Client: The target is an anti-sigma factor antagonist: MSQTMSGIDPRSTPHPTEHTVGETTVVELRGEIDIFTAPPLAARLDALTAALHPDLVLDLRSTAFIDCTGLGVLCRARNRTEARYGRLRLVTDSAGFRRILRAVGLAGVFELHSSLNEALAGTPAAVATG

The starting nanobody, numbered sequentially like the target, is: QVQLQESGGGLVQAGGSLRLSCAVSGSISIPLGMGWYRQAPGKQREFVASITLAGSTKYRDSVKGRFTISRDNAKNTVYLQMNSLKPEDTAVYYCNAEPFGFRLHGEPIRYWGQGTQVTVSS

The two are predicted to dock like this:
Amino acid sequence: MSQTMSGIDPRSTPHPTEHTVGETTVVELRGEIDIFTAPPLAARLDALTAALHPDLVLDLRSTAFIDCTGLGVLCRARNRTEARYGRLRLVTDSAGFRRILRAVGLAGVFELHSSLNEALAGTPAAVATG
Amino acid sequence: QVQLQESGGGLVQAGGSLRLSCAVSGSISIPLGMGWYRQAPGKQREFVASITLAGSTKYRDSVKGRFTISRDNAKNTVYLQMNSLKPEDTAVYYCNAEPFGFRLHGEPIRYWGQGTQVTVSS
């Protein structure tokens, strides 16, 4: 008998959590990032990328699921950050996430780190050398 | 309710051509990847070709140059153009789709069609 409940409750934590390390804002994304949860996330990331030189880390280590709407939110944040001379880093150790980025044509688009400490060290680690 | 429906199989003489189609329907966004596998009687199912949403393709070595995979994202449909068919290509061909929307940990989910028979006579 298949499970009738996934263990994910979309009503329990609609907002990401944030904290600051130095000048870097770390946004922890938990659970699912999909069509139902993306609008408030997009609004918050727009606010965090509104000024010049946004300095963001998006921590996906507690993210269980992402769909194309969710990926679009990440792309928008990255584009806004670049337009404003900032830096956006993603934290994930998911090989599946990298495979998905390649499959949609986004290989090398995001600065990826496997841990929060690596992302906060100030040196890009996951940029492809070509 | 994701459903994959293959069509285009049949009987063809060696050297001939067939074009397989597979339409994906149901509660699914555009598939991240689509592909074809085949299984001859008494043998394991084997990879034939795949194509990602970005258009990147892969082929089994024995079909390179003879088969071409393509997709129409507006129709959620993948095609396999099979040219220069050989008796060794005789098999049931199965369509496969990986949905967009993935768990960041664990194995990718894949959906399979019912299969379409391709028979290449010598």

Consultant: Every structure and binding outcome here is a computed prediction, not a measurement.

Client: The first round is G101→A in CDR3, where the glycine grazes target F65, I66 and D67. Does that make a better binder than the starting design, our template?

Consultant: No, they are predicted to be on par. The alanine only brushes target I66 and D67, so its methyl group seems to add little. The template stays.

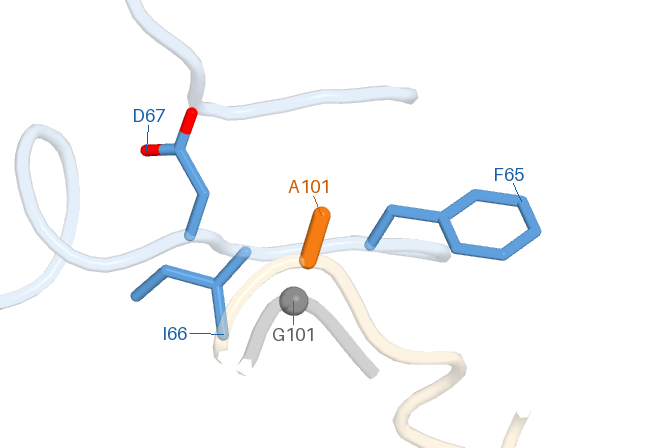
G101→A beside target F65, I66 and D67, with the old side chain gray, the new one orange and target residues blue. Dashes in these pictures mark polar contacts in a single prediction; a bond that most other predictions lack is treated as absent in the text.

Client: Next is F102→E. This CDR3 residue makes a backbone hydrogen bond with target I66 and rests against target F97 and I100. Which binds more strongly, variant or template?

Consultant: The template, by prediction. The variant has no reliable docked structure. A charged carboxylate is probably costly to bury against those hydrophobic side chains.

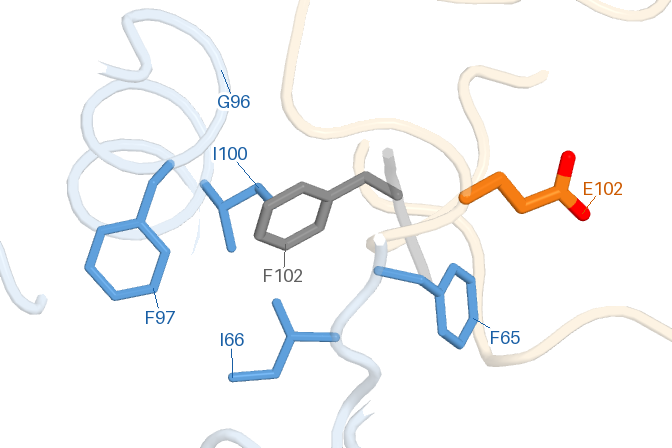
F102→E with target F65, I66, F97 and I100.

Client: Take A54→T + E98→W. In CDR2, A54 hydrogen-bonds backbone to backbone with target A103 and touches target V104; in CDR3, E98 forms a salt bridge with target R99. Does the variant retain, exceed or fall short of the template's binding?

Consultant: It is predicted to fall short, and its placement is uncertain. Tryptophan cannot form the salt bridge, and branched threonine may crowd its site, but either edit could be responsible.

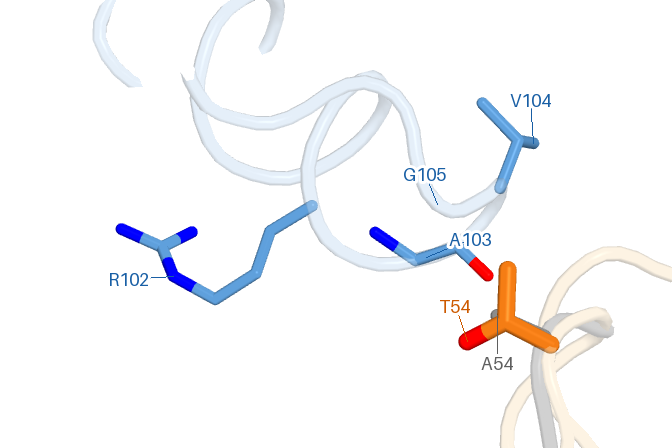
A54→T, laid onto the template's pose, with target R102, A103, V104 and G105.

Client: Now L32→G + R103→K + L104→F. L32, in CDR1, touches target I100 and A103. In CDR3, R103 skims target A64 and F65, while L104 lies against target T63, F65, I66, S94 and F97, its backbone hydrogen-bonding to target A64 and S94. Is this a better binder?

Consultant: No, it is predicted to be poorer, with no trustworthy pose. Glycine removes a hydrophobic contact and phenylalanine may overfill the leucine's site, though these effects cannot be separated.

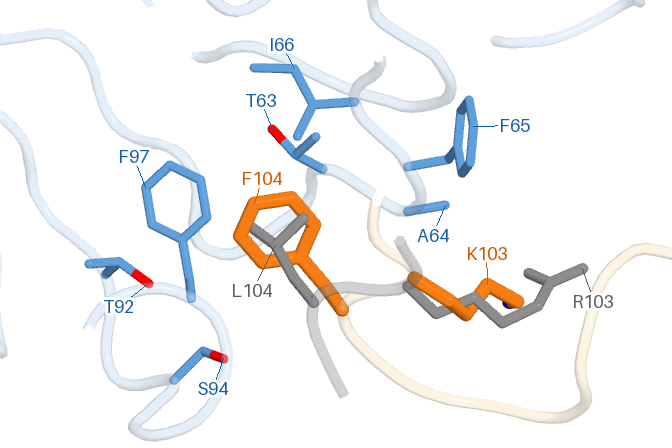
L104→F + R103→K with target T63, A64, F65, I66, S94 and F97.

Client: How does F102→A rank against the template? Again, the phenylalanine bonds to target I66 through its backbone and contacts target F97 and I100.

Consultant: The variant is predicted to bind more strongly and becomes the template. Alanine keeps the backbone bond and the contact with target I100. Some packing disappears, so the contacts do not explain the gain; perhaps a small nonpolar residue lets the loop settle more easily.

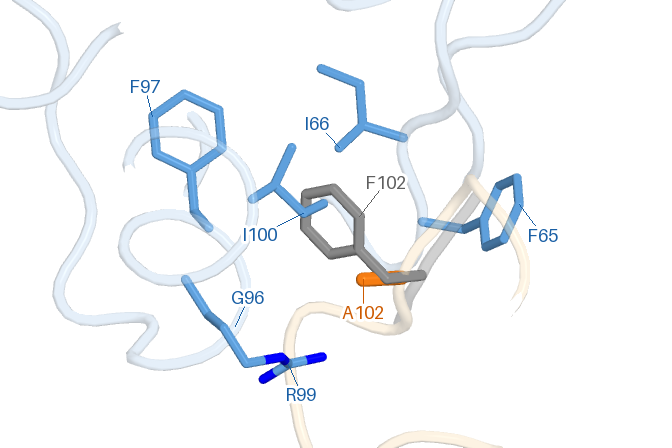
F102→A with target I66, G96, F97 and I100.

Client: Consider S29→F + H105→Y. S29, in CDR1, has no lasting target contact, and H105, in CDR3, now just grazes target R61, T63 and D93. Is binding retained, exceeded or reduced?

Consultant: Retained, in the prediction, so the template stands. Binder Y105 hydrogen-bonds to target D93 and touches target S94, while binder F29 finds no stable partner. The new contacts bring no evident net gain.

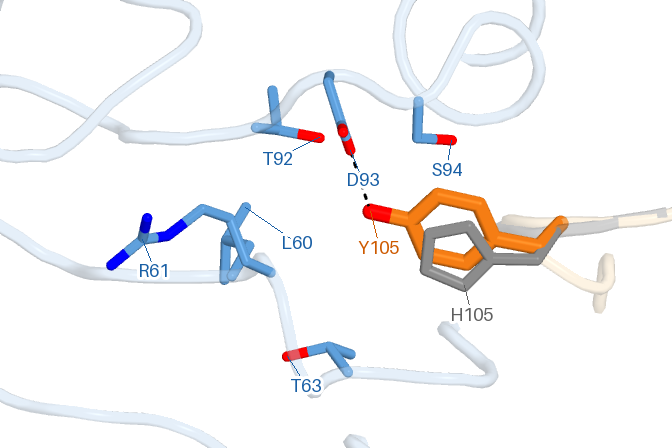
H105→Y with target R61, T63, D93 and S94.

Client: What about H105→Y + G106→E? The histidine has those same glancing contacts, and its neighbor G106 has no steady ones. Is this version better?

Consultant: Yes, it is predicted to be better, and both edits carry forward. Binder Y105 hydrogen-bonds to target D93 and the target R61 backbone, and leans on target D93 and S94. Binder R103 gains a salt bridge to target E32 and contact with target F65. Binder E106 has no steady partner but may help position the loop, since the previous tyrosine variant made no headway.

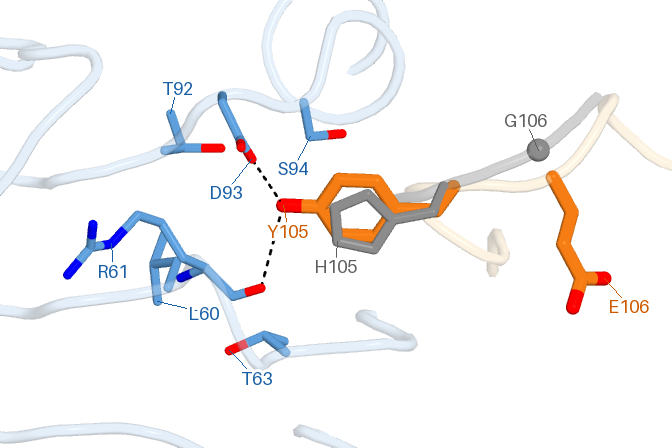
H105→Y + G106→E with target R61, T63, D93 and S94.

Client: Rank A102→S + L104→R against the template. A102 contacts target I66 and I100; L104 nestles among target T63, A64, I66 and F97 and makes its backbone bonds.

Consultant: The template is predicted to bind far more strongly. Serine keeps the alanine's contacts, but arginine leaves the leucine's site for target R61 and a salt bridge with target D93. Binder Y105 loses its bonds to both. The lost hydrophobic anchor is the likelier cause, although serine may contribute.

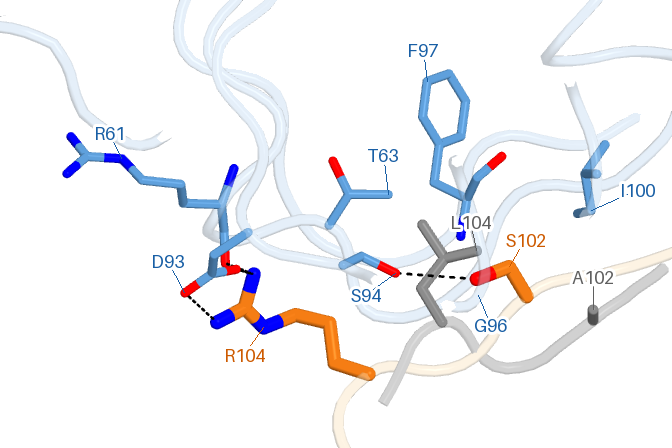
L104→R + A102→S with target R61, D93, S94, F97 and I100.

Client: Try G101→A on this template, where the glycine still skims target F65, I66 and D67. Does it match, exceed or fall short?

Consultant: It matches the predicted binding and is not kept. Alanine now rests on target F65, apparently too small an addition to matter.

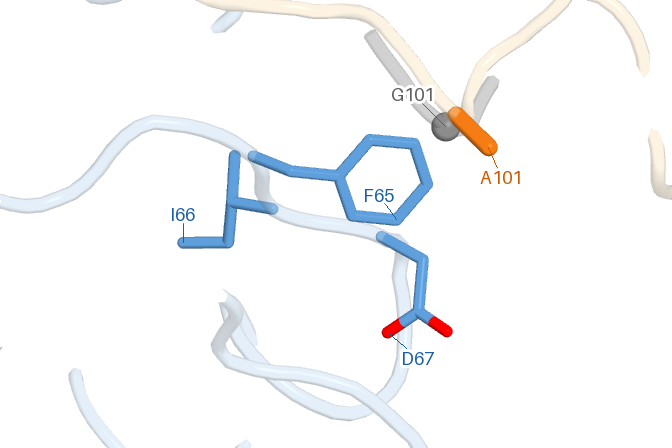
G101→A with target F65, I66 and D67.

Client: Next comes S29→F + G33→F + F100→N. Neither CDR1 residue holds a target contact, while F100, in CDR3, lies against target D67, C68, L71 and V104. Is the result a better binder?

Consultant: Yes, by prediction, and all three edits enter the template. Binder F33 covers target R99 and A103, binder N100 makes a backbone hydrogen bond with target C68, and binder F29 stays unengaged. These gains plausibly outweigh losing the old ring's packing, binder R103's salt bridge and some contacts with target A103, but no edit can be credited alone.

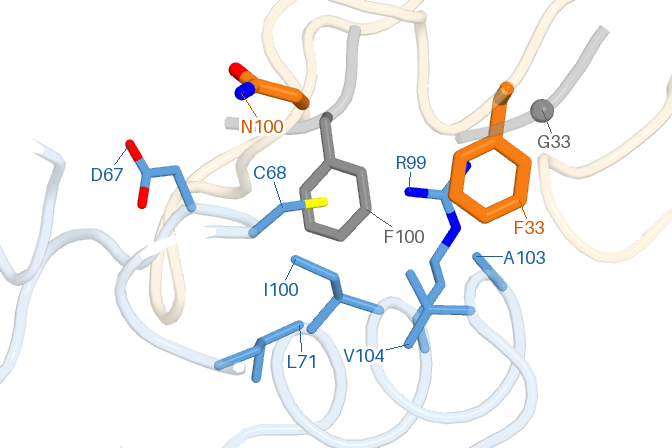
F100→N + G33→F with target C68, L71, R99, A103 and V104.

Client: Binder L32 now touches only target I100. Which is stronger, L32→F or the template?

Consultant: The variant appears stronger in the prediction and becomes the template. Its ring reaches target C68, L71, I100 and V104, probably filling much of the hydrophobic patch that binder F100 vacated. Binder L53 also regains a backbone hydrogen bond with target A103.

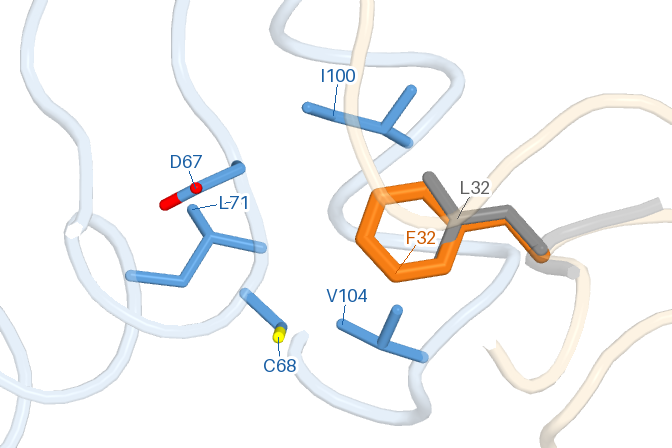
L32→F with target C68, L71, I100 and V104.

Client: For R103→K, the arginine only brushes target A64 and F65. Is binding retained, exceeded or reduced?

Consultant: Predicted binding is retained, and the template is unchanged. Lysine keeps the charge and the same light contacts, suggesting that either basic residue serves here.

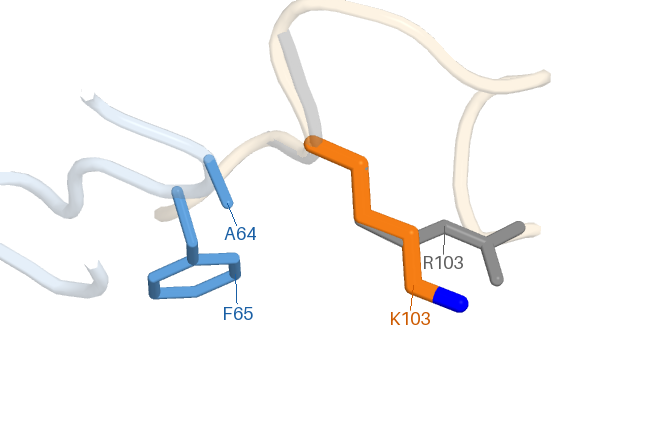
R103→K with target A64 and F65.

Client: Does F32→A make a better binder? The ring sits against target C68, L71, I100 and V104.

Consultant: No, the prediction is poorer. Alanine only grazes target I100, A103 and V104. Together with phenylalanine's advantage over leucine, this suggests that the patch rewards hydrophobic bulk.

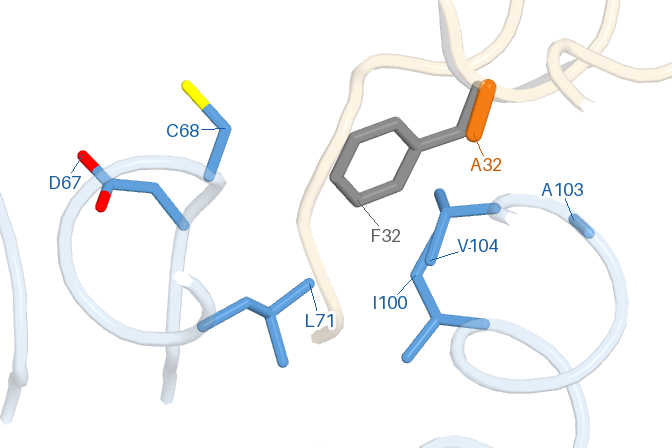
F32→A with target C68, L71, I100, A103 and V104.

Client: Rank F33→W + E98→D + A102→V. F33 covers target R99 and A103, E98 pairs with target R99, and A102 contacts target I66 and I100.

Consultant: The template is far stronger in the prediction. All three positions keep their contacts, and tryptophan adds target I100, yet binder N100 loses target C68 and binder Y105 loses its bond to target R61. Extra bulk or the shorter acid may shift CDR3, but the cause is unresolved.

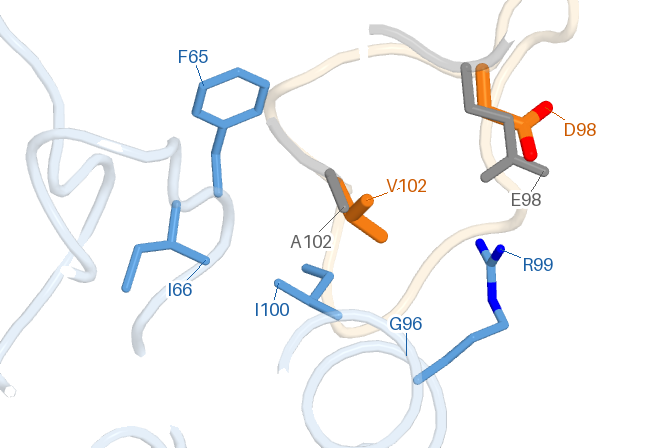
A102→V + E98→D with target I66, R99 and I100.

Client: E98→Y replaces the glutamate that forms the salt bridge with target R99. Does it retain, exceed or fall short of the template's binding?

Consultant: It is predicted to fall far short. Tyrosine makes no lasting target contact, binder N100 loses target C68, and binder L104 loses target I66. New CDR1 contacts with target F36 and D67 do not compensate. The charge pair probably helps hold CDR3 in place.

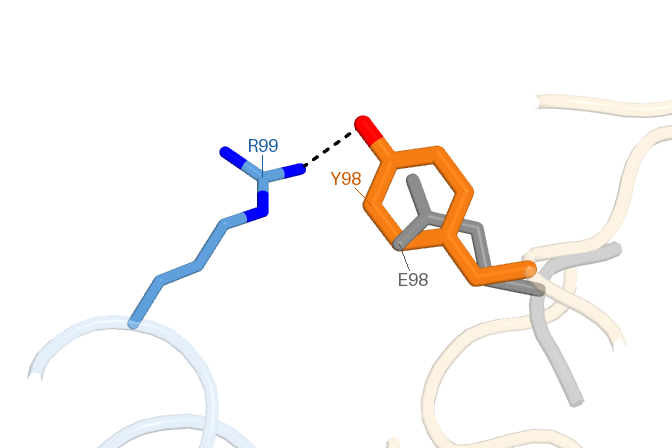
E98→Y with target R99.

Client: Is F33→P a better binder? The phenylalanine lies over target R99 and A103.

Consultant: No, it is predicted to be much poorer, with no dependable pose. Proline removes the aromatic surface and constrains the backbone, which may also displace neighboring binder F32.

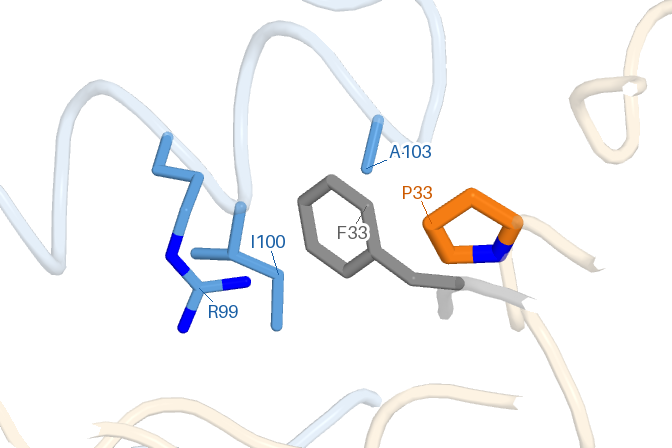
F33→P with target R99, I100 and A103.

Client: Y105 touches target R61, D93 and S94, hydrogen-bonding to D93 and the R61 backbone. How does Y105→H rank against the template?

Consultant: They look equivalent in the prediction, so tyrosine stays. Histidine hydrogen-bonds to the backbone of target R61 and T63, suggesting that another polar ring can serve and that the bond to target D93 is dispensable.

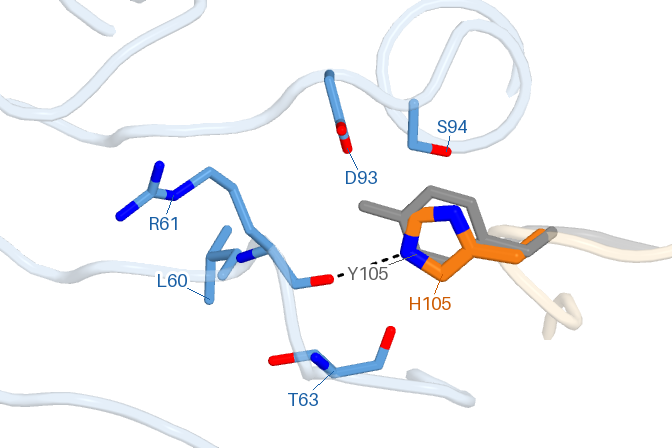
Y105→H with target R61, T63, D93 and S94.

Client: And Y105→L, replacing that same tyrosine beside target R61, D93 and S94: is binding retained, exceeded or reduced?

Consultant: Greatly reduced, by prediction. Leucine rests on target T63 and A64 without hydrogen bonds, while binder F32 loses target L71 and binder N100 loses its packing against target C68. This polar edge seems to want a hydrogen-bonding ring, which both tyrosine and histidine supply.

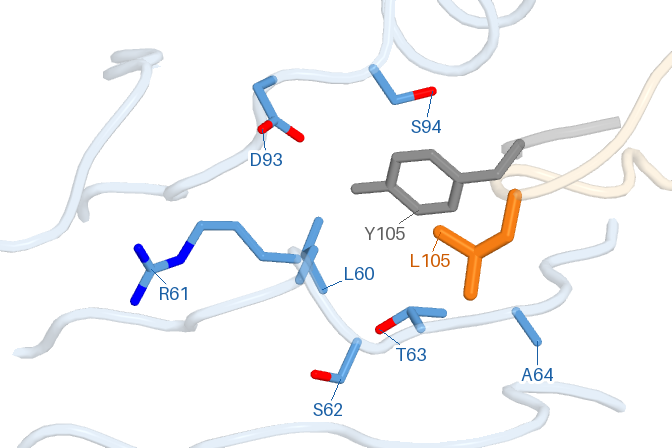
Y105→L with target R61, T63, A64, D93 and S94.

Client: Which design is best overall?

Consultant: The template carrying S29→F + L32→F + G33→F + F100→N + F102→A + H105→Y + G106→E. It has a confidently modelled interface and is predicted to bind far better than the start: QVQLQESGGGLVQAGGSLRLSCAVSGSIFIPFFMGWYRQAPGKQREFVASITLAGSTKYRDSVKGRFTISRDNAKNTVYLQMNSLKPEDTAVYYCNAEPNGARLYEEPIRYWGQGTQVTVSS

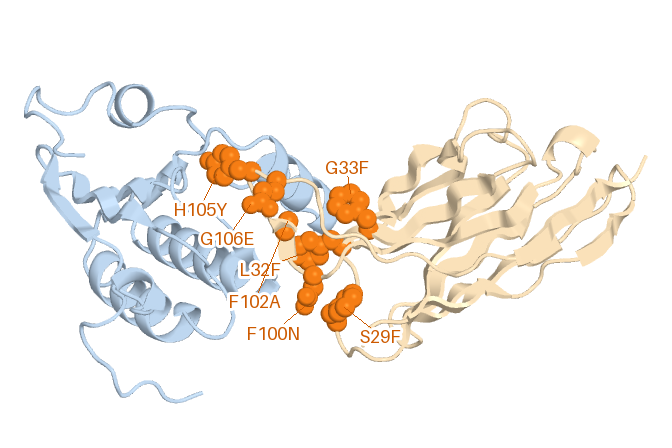
The final complex, with the target pale blue, the binder pale orange and side chains that differ from the start as orange spheres.

Client: What does this target want from a binder?

Consultant: The predictions favor a large hydrophobic ring at binder 32, against target C68, L71, I100 and V104, and glutamate at binder 98, paired with target R99. They favor keeping phenylalanine at binder 33, over target R99 and A103, and leucine at binder 104, beside target I66 and F97, though the leucine is never changed alone. Binder 102 does best with alanine, and binder 105 with tyrosine or histidine.

Backbone hydrogen bonds tie the modelled interface together, from binder 100, 102 and 104 to target C68, I66 and A64, and from CDR2 to target A103. Binder 101 and 103 tolerate conservative edits.

The predictions argue against alanine at binder 32, proline at 33, an aromatic at 98, glutamate at 102, leucine at 105 and, less certainly, arginine at 104. Extra contacts alone do not ensure better predicted binding, especially when others are lost along CDR3.